I'm walking through one antibody Fv, a heavy chain (HC) and a light chain (LC), modelled against a sporulation protein from Bacillaceae. Residues are numbered straight along each chain as shown, not by an antibody scheme.

The target sequence: MDVSLRYLLESLSNYIDDDEEANEVYVKLKRNSFKNEKDFSKSLSTREIEKMNQIIKNEIHYANEENDEKRSKELNEVYENLF

The starting binder: VH: EVQLQESGPGLVKPSQSLSLTCTVTGYSSTSVYSSNWLRQLPGNKLEWMGYISSSGITIYNPSLKRRISITRDTSKNQFFLQLNSVTTEDTATYYCARGSRDTFSFGEYWGQGTSVTVSS VL: DIQMTQTTSSLSASLGDRVTISCRASQDVYKFLNWYQQKPDGTVKLLIYYATRLASGVPSRFSGSGSGTDYSLTISNLDQDDIATYFCQQDYSSPVTFGGGTKLEIK

Computed backbone of the complex, before any changes:
Amino acid sequence: MDVSLRYLLESLSNYIDDDEEANEVYVKLKRNSFKNEKDFSKSLSTREIEKMNQIIKNEIHYANEENDEKRSKELNEVYENLF
Amino acid sequence: EVQLQESGPGLVKPSQSLSLTCTVTGYSSTSVYSSNWLRQLPGNKLEWMGYISSSGITIYNPSLKRRISITRDTSKNQFFLQLNSVTTEDTATYYCARGSRDTFSFGEYWGQGTSVTVSS
Amino acid sequence: DIQMTQTTSSLSASLGDRVTISCRASQDVYKFLNWYQQKPDGTVKLLIYYATRLASGVPSRFSGSGSGTDYSLTISNLDQDDIATYFCQQDYSSPVTFGGGTKLEIK
């Protein structure tokens, strides 16, 4: 699994208990082989993409508040491929 | 040097469709960066209309959802706006813009803008 | 939708002045807040992204600050080239939205 997709999977795991759409995307990502973020994003509906976009932005904000530049850069890469 | 240029008709009649082309030159592939359309309405009102992502996925402003279509031709490095059923309220300056991979901004590079008037 | 408010629509200042332009979001935008300069000829340039970060090629006399719902753009040592309209814009939540703009004039 691509390193960026592993960061997305970890980020999603924080939301699966309280967010139905996040859980559905988490399961999709965990059960399927995707080459990269672009292949994964093509499997998503518009609502799923908007939800993922919001989750990724929240995680980037947290990484920035913790001064975790490596995590911030890697999450930004996921964001750029998903938008 | 990345450059964006809008092109299309400057006058459109009410109830018709508005079609614009953004041509991207310099090293900037529409398959790598997001491609955005915006407009500036009277009174300095900037409105984001929507985009097509690097992967080809579109997201539109809900205010335009049923009237807007954004497409691209990656072989020509162009992307397109179609706005259906226009009214005089669609009179604006239209901009295309390219996103960035490291700023979270859709508007690192902007076209010069093209004026479109909707009038009988 | 997140509404962006720039309560000052027009601002007049002298060369060399320091001016501050304010922007308020209707809800937290978590520093996903950008500033743009629109010159009188209509050309648009990104100045500041992520609330405080300077875009490539932008002079350091431009700076951004803020968090939560309240953000500011500061222009120090005001120059004739700074005659423009300045827009804040949030990119935290779709749809992307802009403030109404603040027109800066030299008196």

The binder sits mostly on helices. LC covers the stretch from Gln54 to Glu65 of the target: Phe32 rests on Lys57 and Ile60, Asp91 forms a salt bridge with Lys57, Lys31 forms one with Glu65, and Tyr92 reaches Gln54 and Asn58. HC brings its CDR-H2 to Lys38, Ser41, Ile49 and the loop residue Phe83, while its CDR-H3 meets Asn76, Glu80 and Asn81. The structures are computed, and every effect on binding below is a model's presumably reasonable guess, not a measurement.

Flagging HC Ser54 to Lys with LC Tyr30 to Leu: probably tighter than the starting design, by prediction. In CDR-H2, Ser54 only comes near the target's Lys38 and Glu80, whereas Lys54 hydrogen-bonds to Asn81. In CDR-L1, Leu30 keeps the backbone hydrogen bond to His61 that Tyr30 makes, and rests on Asn58 as well as His61. The longer, polar Lys may help by reaching Asn81, but the two replacements arrive together and the credit can't be split. Both are carried forward into the parent sequence.

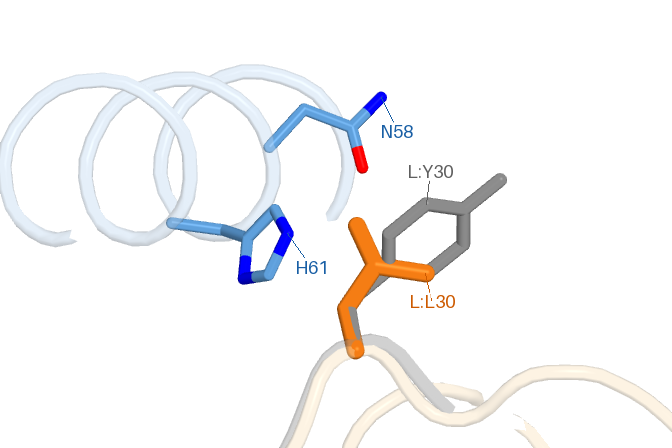
LC Tyr30 to Leu beside the target's Asn58 and His61, with the old side chain gray, the new one orange and the target residues blue. Throughout, dashed lines are the polar contacts of just the one model drawn; the text follows the consensus of the predictions, so the two can differ.

Tagged HC Arg101 to Lys and LC Tyr92 to Thr; the binder is now predicted to bind the target less readily. In CDR-H3, Arg101 has a backbone hydrogen bond to Asn76 and lies against Glu80; Lys101 merely approaches both. In CDR-L3, Tyr92 hydrogen-bonds to Gln54 and Asn58, and Thr92 makes neither bond. Thr is probably too small to replace Tyr here, though this mutant doesn't separate the two changes. The parent sequence stays.

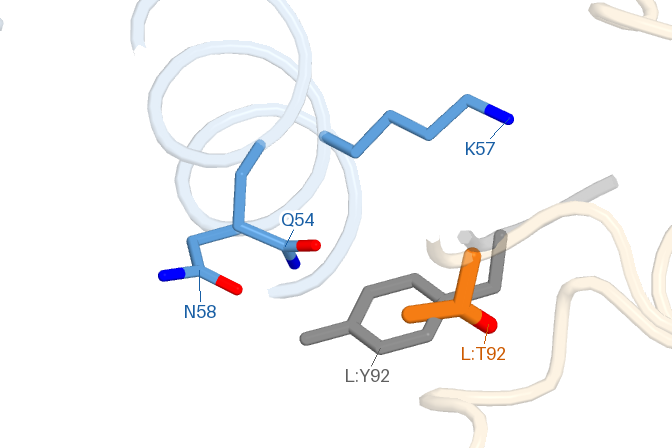
LC Tyr92 to Thr, drawn with the target's Gln54, Lys57 and Asn58.

Curator note: with LC Leu30 to Ala and LC Phe32 to Leu in place, the binder plausibly binds the target much worse, according to the model. In the parent sequence these CDR-L1 neighbors cover Asn58 and His61 (Leu30) and Lys57 and Ile60 (Phe32). The mutant has no reliable predicted placement, so its new contacts can't be read. Both side chains shrink, and Leu also lacks the aromatic ring, so lost coverage of the helix is a reasonable guess. Neither replacement is kept.

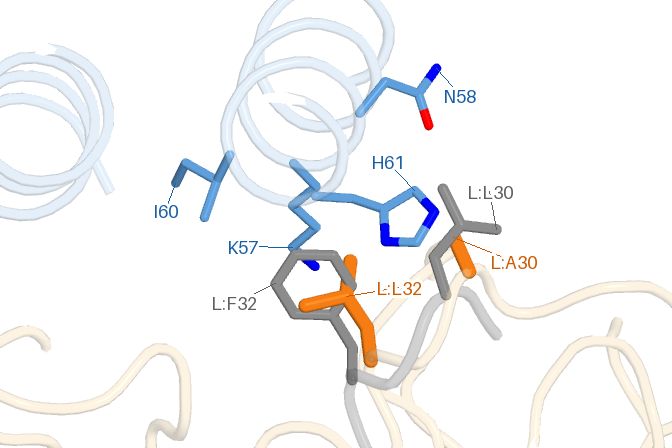
LC Leu30 to Ala and LC Phe32 to Leu near the target's Lys57, Asn58, Ile60 and His61.

Flagging HC Arg101 to Leu: probably indistinguishable from the parent sequence in predicted binding. The CDR-H3 backbone hydrogen bond to Asn76 disappears, but Leu101 lies against both Asn76 and Glu80. Greasy contact may make up for the lost polar one, which would suggest that the positive charge isn't essential here. The parent sequence keeps its Arg.

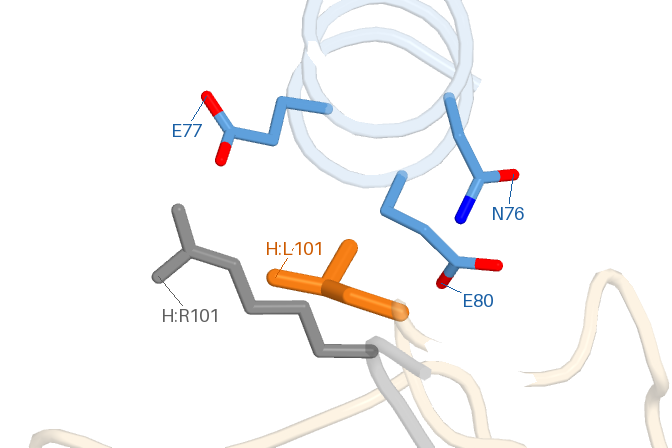
HC Arg101 to Leu, with the target's Asn76, Glu77 and Glu80.

Tagged HC Arg101 to Leu again, now with LC Phe32 to Asp; the binder is predicted to bind the target far less readily. No trustworthy arrangement of the complex comes out, so there are no new contacts to compare. Since Leu101 alone looks neutral, suspicion falls on Asp32, or on the pairing. Phe32 rests on Lys57 and Ile60; Asp could attract Lys57, but it is small and charged, a poor substitute for a ring beside Ile60. The parent sequence is unchanged.

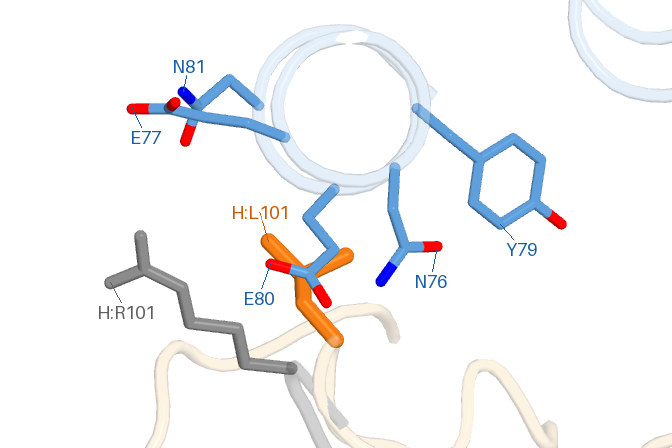
HC Arg101 to Leu, with the mutant laid onto the earlier design's pose, near the target's Asn76, Glu77, Tyr79, Glu80 and Asn81.

Curator note: with HC Tyr51 to Asn and LC Leu30 to Gln in place, the binder plausibly binds the target worse, again by prediction. In CDR-H2, Tyr51 hydrogen-bonds to the target's Asn53 and to the backbone of Phe83; Asn51 keeps only the second. In CDR-L1, Gln30 holds the backbone hydrogen bond to His61 but no longer rests on Asn58. The shorter Asn probably can't span both partners, yet the share owed to each replacement is unknown. Neither is adopted.

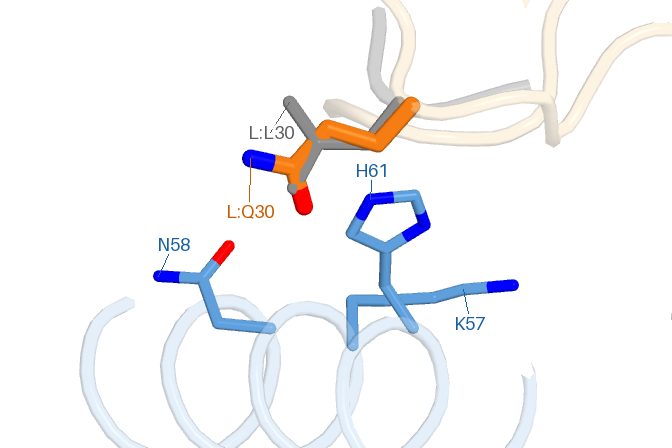
LC Leu30 to Gln, shown against the target's Lys57, Asn58 and His61.

Flagging LC Phe32 to Lys with LC Tyr92 to Ile: probably far looser than the parent sequence, in the model's estimate. The parent's Phe32 covers Lys57 and Ile60, and its Tyr92 hydrogen-bonds to Gln54 and Asn58. The mutant's placement is too uncertain to show what replaces them. Lys32 would put a positive charge near the target's Lys57, and Ile92 has no side-chain group for hydrogen bonding, so either could hurt. The parent sequence stands.

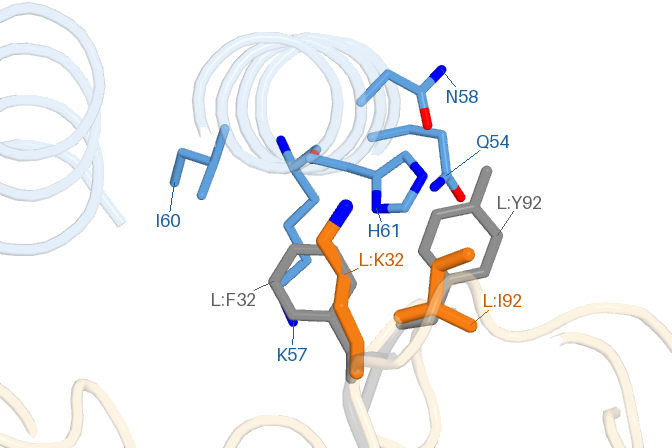
LC Phe32 to Lys and LC Tyr92 to Ile, laid onto the earlier design's pose, with the target's Gln54, Lys57, Asn58, Ile60 and His61.

Tagged HC Arg101 to Tyr; the binder is predicted to bind the target as before. Tyr101 repeats what Arg101 does in CDR-H3: a backbone hydrogen bond to Asn76 and contact with Glu80. A bond made by the backbone depends little on which side chain is present, which may be why so different a residue passes. Arg101 remains.

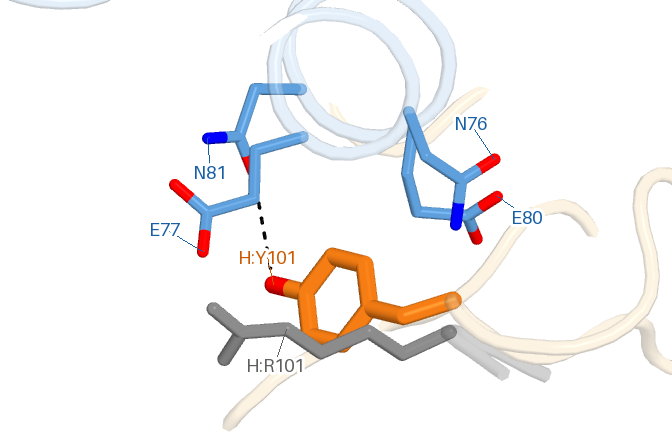
HC Arg101 to Tyr around the target's Asn76, Glu77, Glu80 and Asn81.

Curator note: with HC Asp102 to Gly and LC Phe32 to Trp in place, the binder plausibly binds the target better, as predicted. In CDR-H3, Asp102 only nears Glu80, while Gly102 gains a backbone hydrogen bond to it; removing one negative charge beside another probably helps. In CDR-L1, Trp32 still covers Lys57 and Ile60, and its side chain adds a hydrogen bond to the backbone of Lys57. HC Ser55 also newly touches Glu37 and Leu82. The gain belongs to the pair, and both replacements enter the parent sequence.

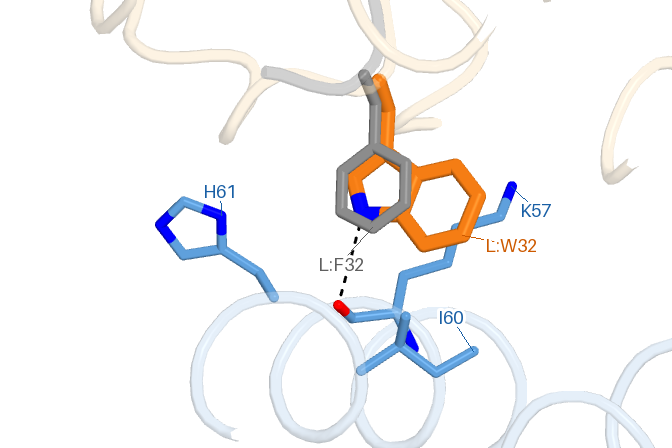
LC Phe32 to Trp, with the target's Lys57, Ile60 and His61.

Flagging HC Ser55 to Asp with HC Thr103 to Trp: probably indistinguishable from the parent sequence, by prediction. Ser55 in CDR-H2 touches Glu37 and Leu82 and hydrogen-bonds to Ser41 and Leu82; Asp55 instead lies against Lys38, a partner of opposite charge. In CDR-H3, Trp103 gains contact with Ile60 and Asn76. The whole binder shifts in the model, and HC Ser53 and Ile57 leave Phe83, so gains and losses may simply cancel. Neither replacement is carried on.

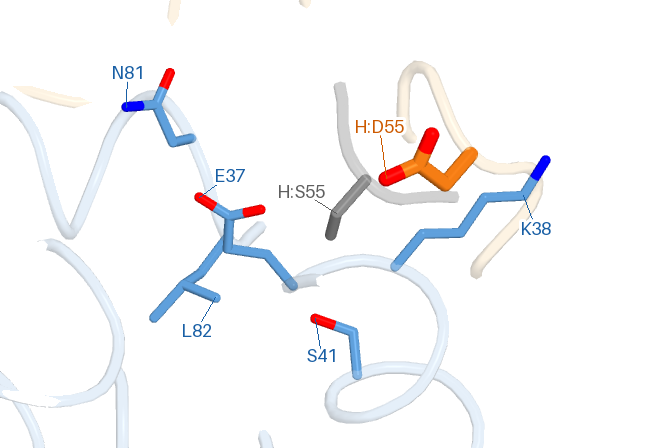
HC Ser55 to Asp, drawn with the target's Glu37, Lys38, Ser41, Asn81 and Leu82.

Tagged HC Ser55 to Phe; the binder is now predicted to bind the target more readily. Phe55 gives up Ser55's hydrogen bonds to Ser41 and Leu82 but spreads over Glu37, Lys38, Ser41 and Leu82. Nearby, HC Lys54 now hydrogen-bonds to the backbone of Glu80 and Asn81, though HC Ser53 and Ile57 lose Phe83. The large aromatic side chain probably buries more surface than Ser can. This replacement comes alone, so the predicted gain is its own, and Phe55 joins the parent sequence.

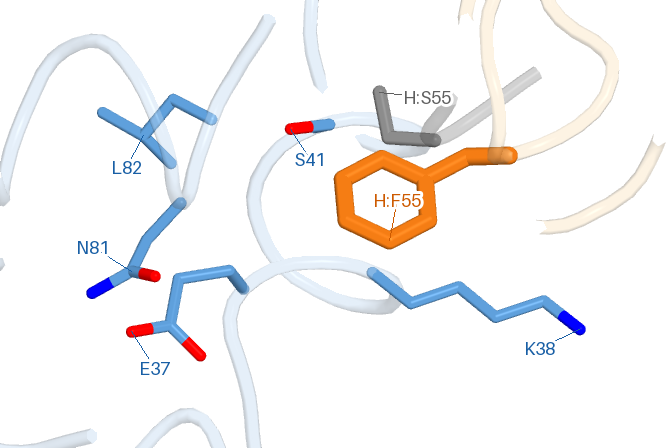
HC Ser55 to Phe, with the old binder laid onto the new pose, near the target's Glu37, Lys38, Ser41, Asn81 and Leu82.

Curator note: with LC Trp32 to Arg in place, the binder plausibly binds the target worse, on the model's reading. Trp32 covers Lys57 and Ile60 and hydrogen-bonds to the Lys57 backbone. Arg32 still lies on Lys57 but loses Ile60 and that bond, and two positive charges now sit close together, which is the likely problem. LC Tyr92 gains hydrogen bonds to Gln54, evidently not enough to compensate. Trp32 stays.

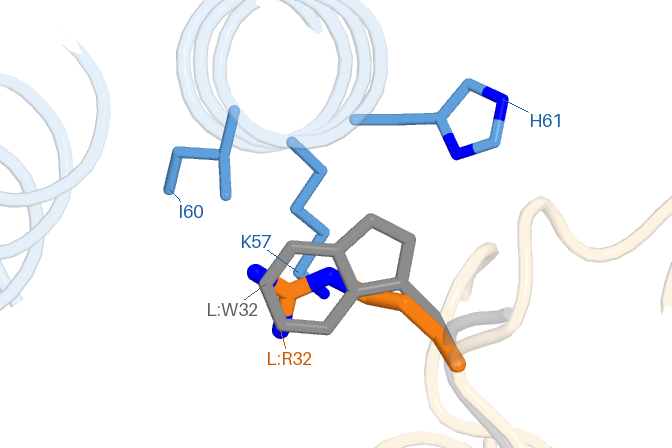
LC Trp32 to Arg beside the target's Lys57, Ile60 and His61.

Flagging LC Asp91 to His with LC Tyr92 to His: probably indistinguishable from the parent sequence in predicted binding. In CDR-L3, His91 swaps the salt bridge with Lys57 for a hydrogen bond and keeps the backbone one. His92 retains the hydrogen bond to Asn58 and the contact with Gln54. His is aromatic and polar like Tyr, which may be why position 92 accepts it. The parent sequence is unchanged.

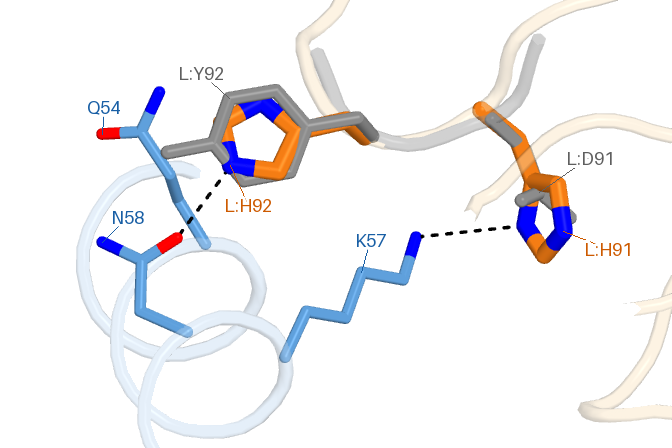
LC Asp91 to His and LC Tyr92 to His, with the target's Gln54, Lys57 and Asn58.

Tagged HC Phe55 to Lys and LC Leu30 to His; the binder is predicted to bind the target less readily. Lys55 leaves Glu37, Lys38 and Ser41 for Asn81, Leu82 and Phe83, and HC Ile57 loses Ser41 and Lys42. His30 keeps His61 but not Asn58. A flexible charged chain is probably a weaker cover than Phe, particularly with the target's Lys38 nearby, but His30 may share the blame. Both replacements are dropped.

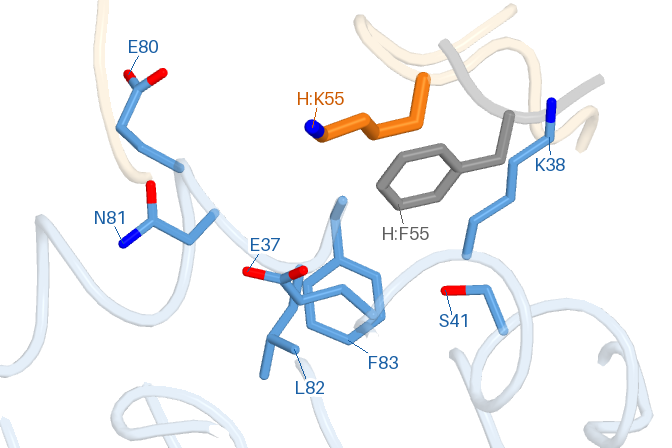
HC Phe55 to Lys near the target's Glu37, Lys38, Ser41, Glu80, Asn81, Leu82 and Phe83.

Curator note: with HC Phe104 to Gly in place, the binder plausibly binds the target the same, by prediction. Phe104 in CDR-H3 lies against Asn76 and Tyr79; Gly104, with no side chain, just approaches Tyr79. The ring apparently adds little at this spot, though the contacts alone don't explain why. Phe104 is retained.

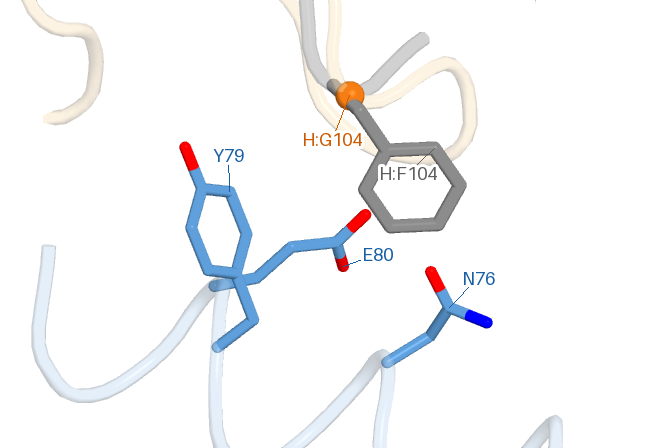
HC Phe104 to Gly, with the target's Asn76, Tyr79 and Glu80.

Flagging LC Ser94 to Thr: probably indistinguishable from the parent sequence, the model suggests. In CDR-L3, Ser94 hydrogen-bonds to Glu50 and rests against it; Thr94 keeps the bond but not the closer contact. Both residues carry a hydroxyl, which plausibly explains the even result. Ser94 remains.

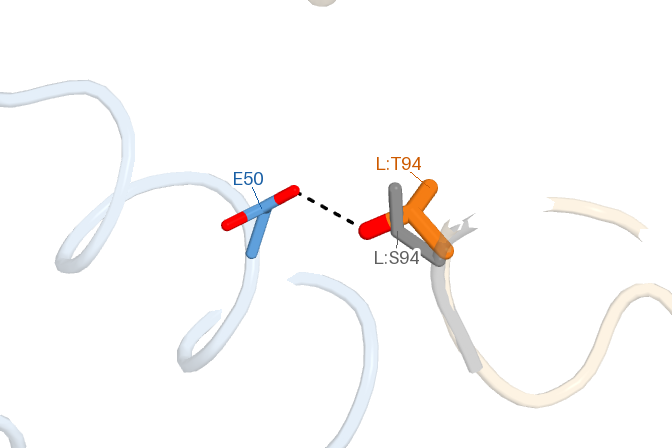
LC Ser94 to Thr facing the target's Glu50.

Tagged HC Phe104 to Trp and LC Asp91 to Leu; the binder is predicted to bind the target as before. Trp104 still covers Asn76 and Tyr79 and adds a hydrogen bond to Asn76. Leu91 loses the salt bridge with Lys57 but keeps the backbone hydrogen bond. The new bond may offset the lost charge pair, or neither may matter much; this mutant can't tell. The parent sequence holds.

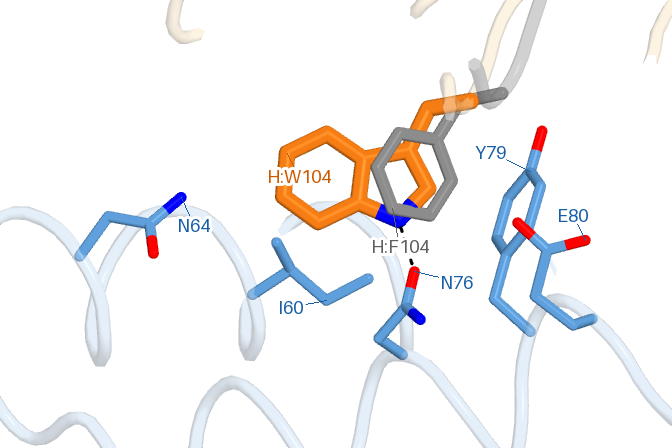
HC Phe104 to Trp, with the target's Ile60, Asn64, Asn76, Tyr79 and Glu80.

The overall best is therefore the starting design plus HC Ser54 to Lys, Ser55 to Phe and Asp102 to Gly, and LC Tyr30 to Leu and Phe32 to Trp. It is predicted to bind far better than the start, with a confidently modelled interface.

The final binder: VH: EVQLQESGPGLVKPSQSLSLTCTVTGYSSTSVYSSNWLRQLPGNKLEWMGYISKFGITIYNPSLKRRISITRDTSKNQFFLQLNSVTTEDTATYYCARGSRGTFSFGEYWGQGTSVTVSS VL: DIQMTQTTSSLSASLGDRVTISCRASQDVLKWLNWYQQKPDGTVKLLIYYATRLASGVPSRFSGSGSGTDYSLTISNLDQDDIATYFCQQDYSSPVTFGGGTKLEIK

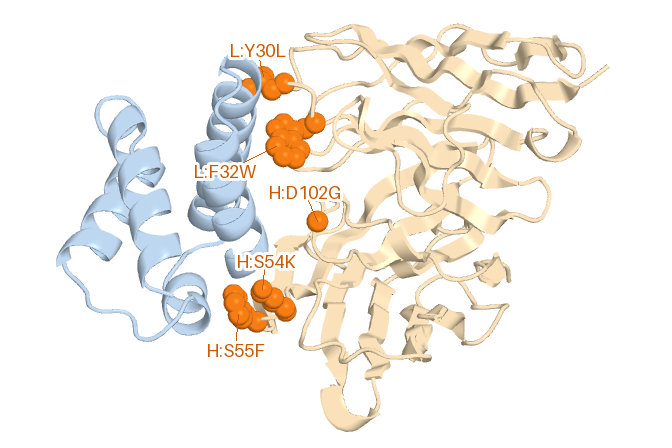
The whole final complex, target pale blue and binder pale orange, with side chains that differ from the start as orange spheres.

So what does this target want? The predictions favor a broad aromatic at LC 32, over Lys57 and Ile60. Trp is in the best design, Arg alone is predicted to hurt, and Leu, Asp and Lys all appear in mutants that fare far worse, though never alone. HC 55 favors Phe across Glu37, Lys38, Ser41 and Leu82; Asp brings no gain, and Lys accompanies a loss. Leu suits LC 30, over Asn58 and His61, while Ala, Gln and His there all coincide with losses, each alongside another change.

At LC 92, keep an aromatic that can hydrogen-bond, Tyr or perhaps His; Thr and Ile appear only in poorer mutants. HC Lys54 and Gly102 look useful near Glu80 and Asn81, but each arrives with a partner, so their own worth is unproven. HC 101 takes Arg, Leu or Tyr equally well, with Lys doubtful. HC 104 accepts even Gly, LC 94 accepts Ser or Thr, and LC 91 seems not to need its salt bridge, so these are poor places to look for gains. Above all, avoid positive charge over Lys57, and avoid trading away the large side chains that cover the helices.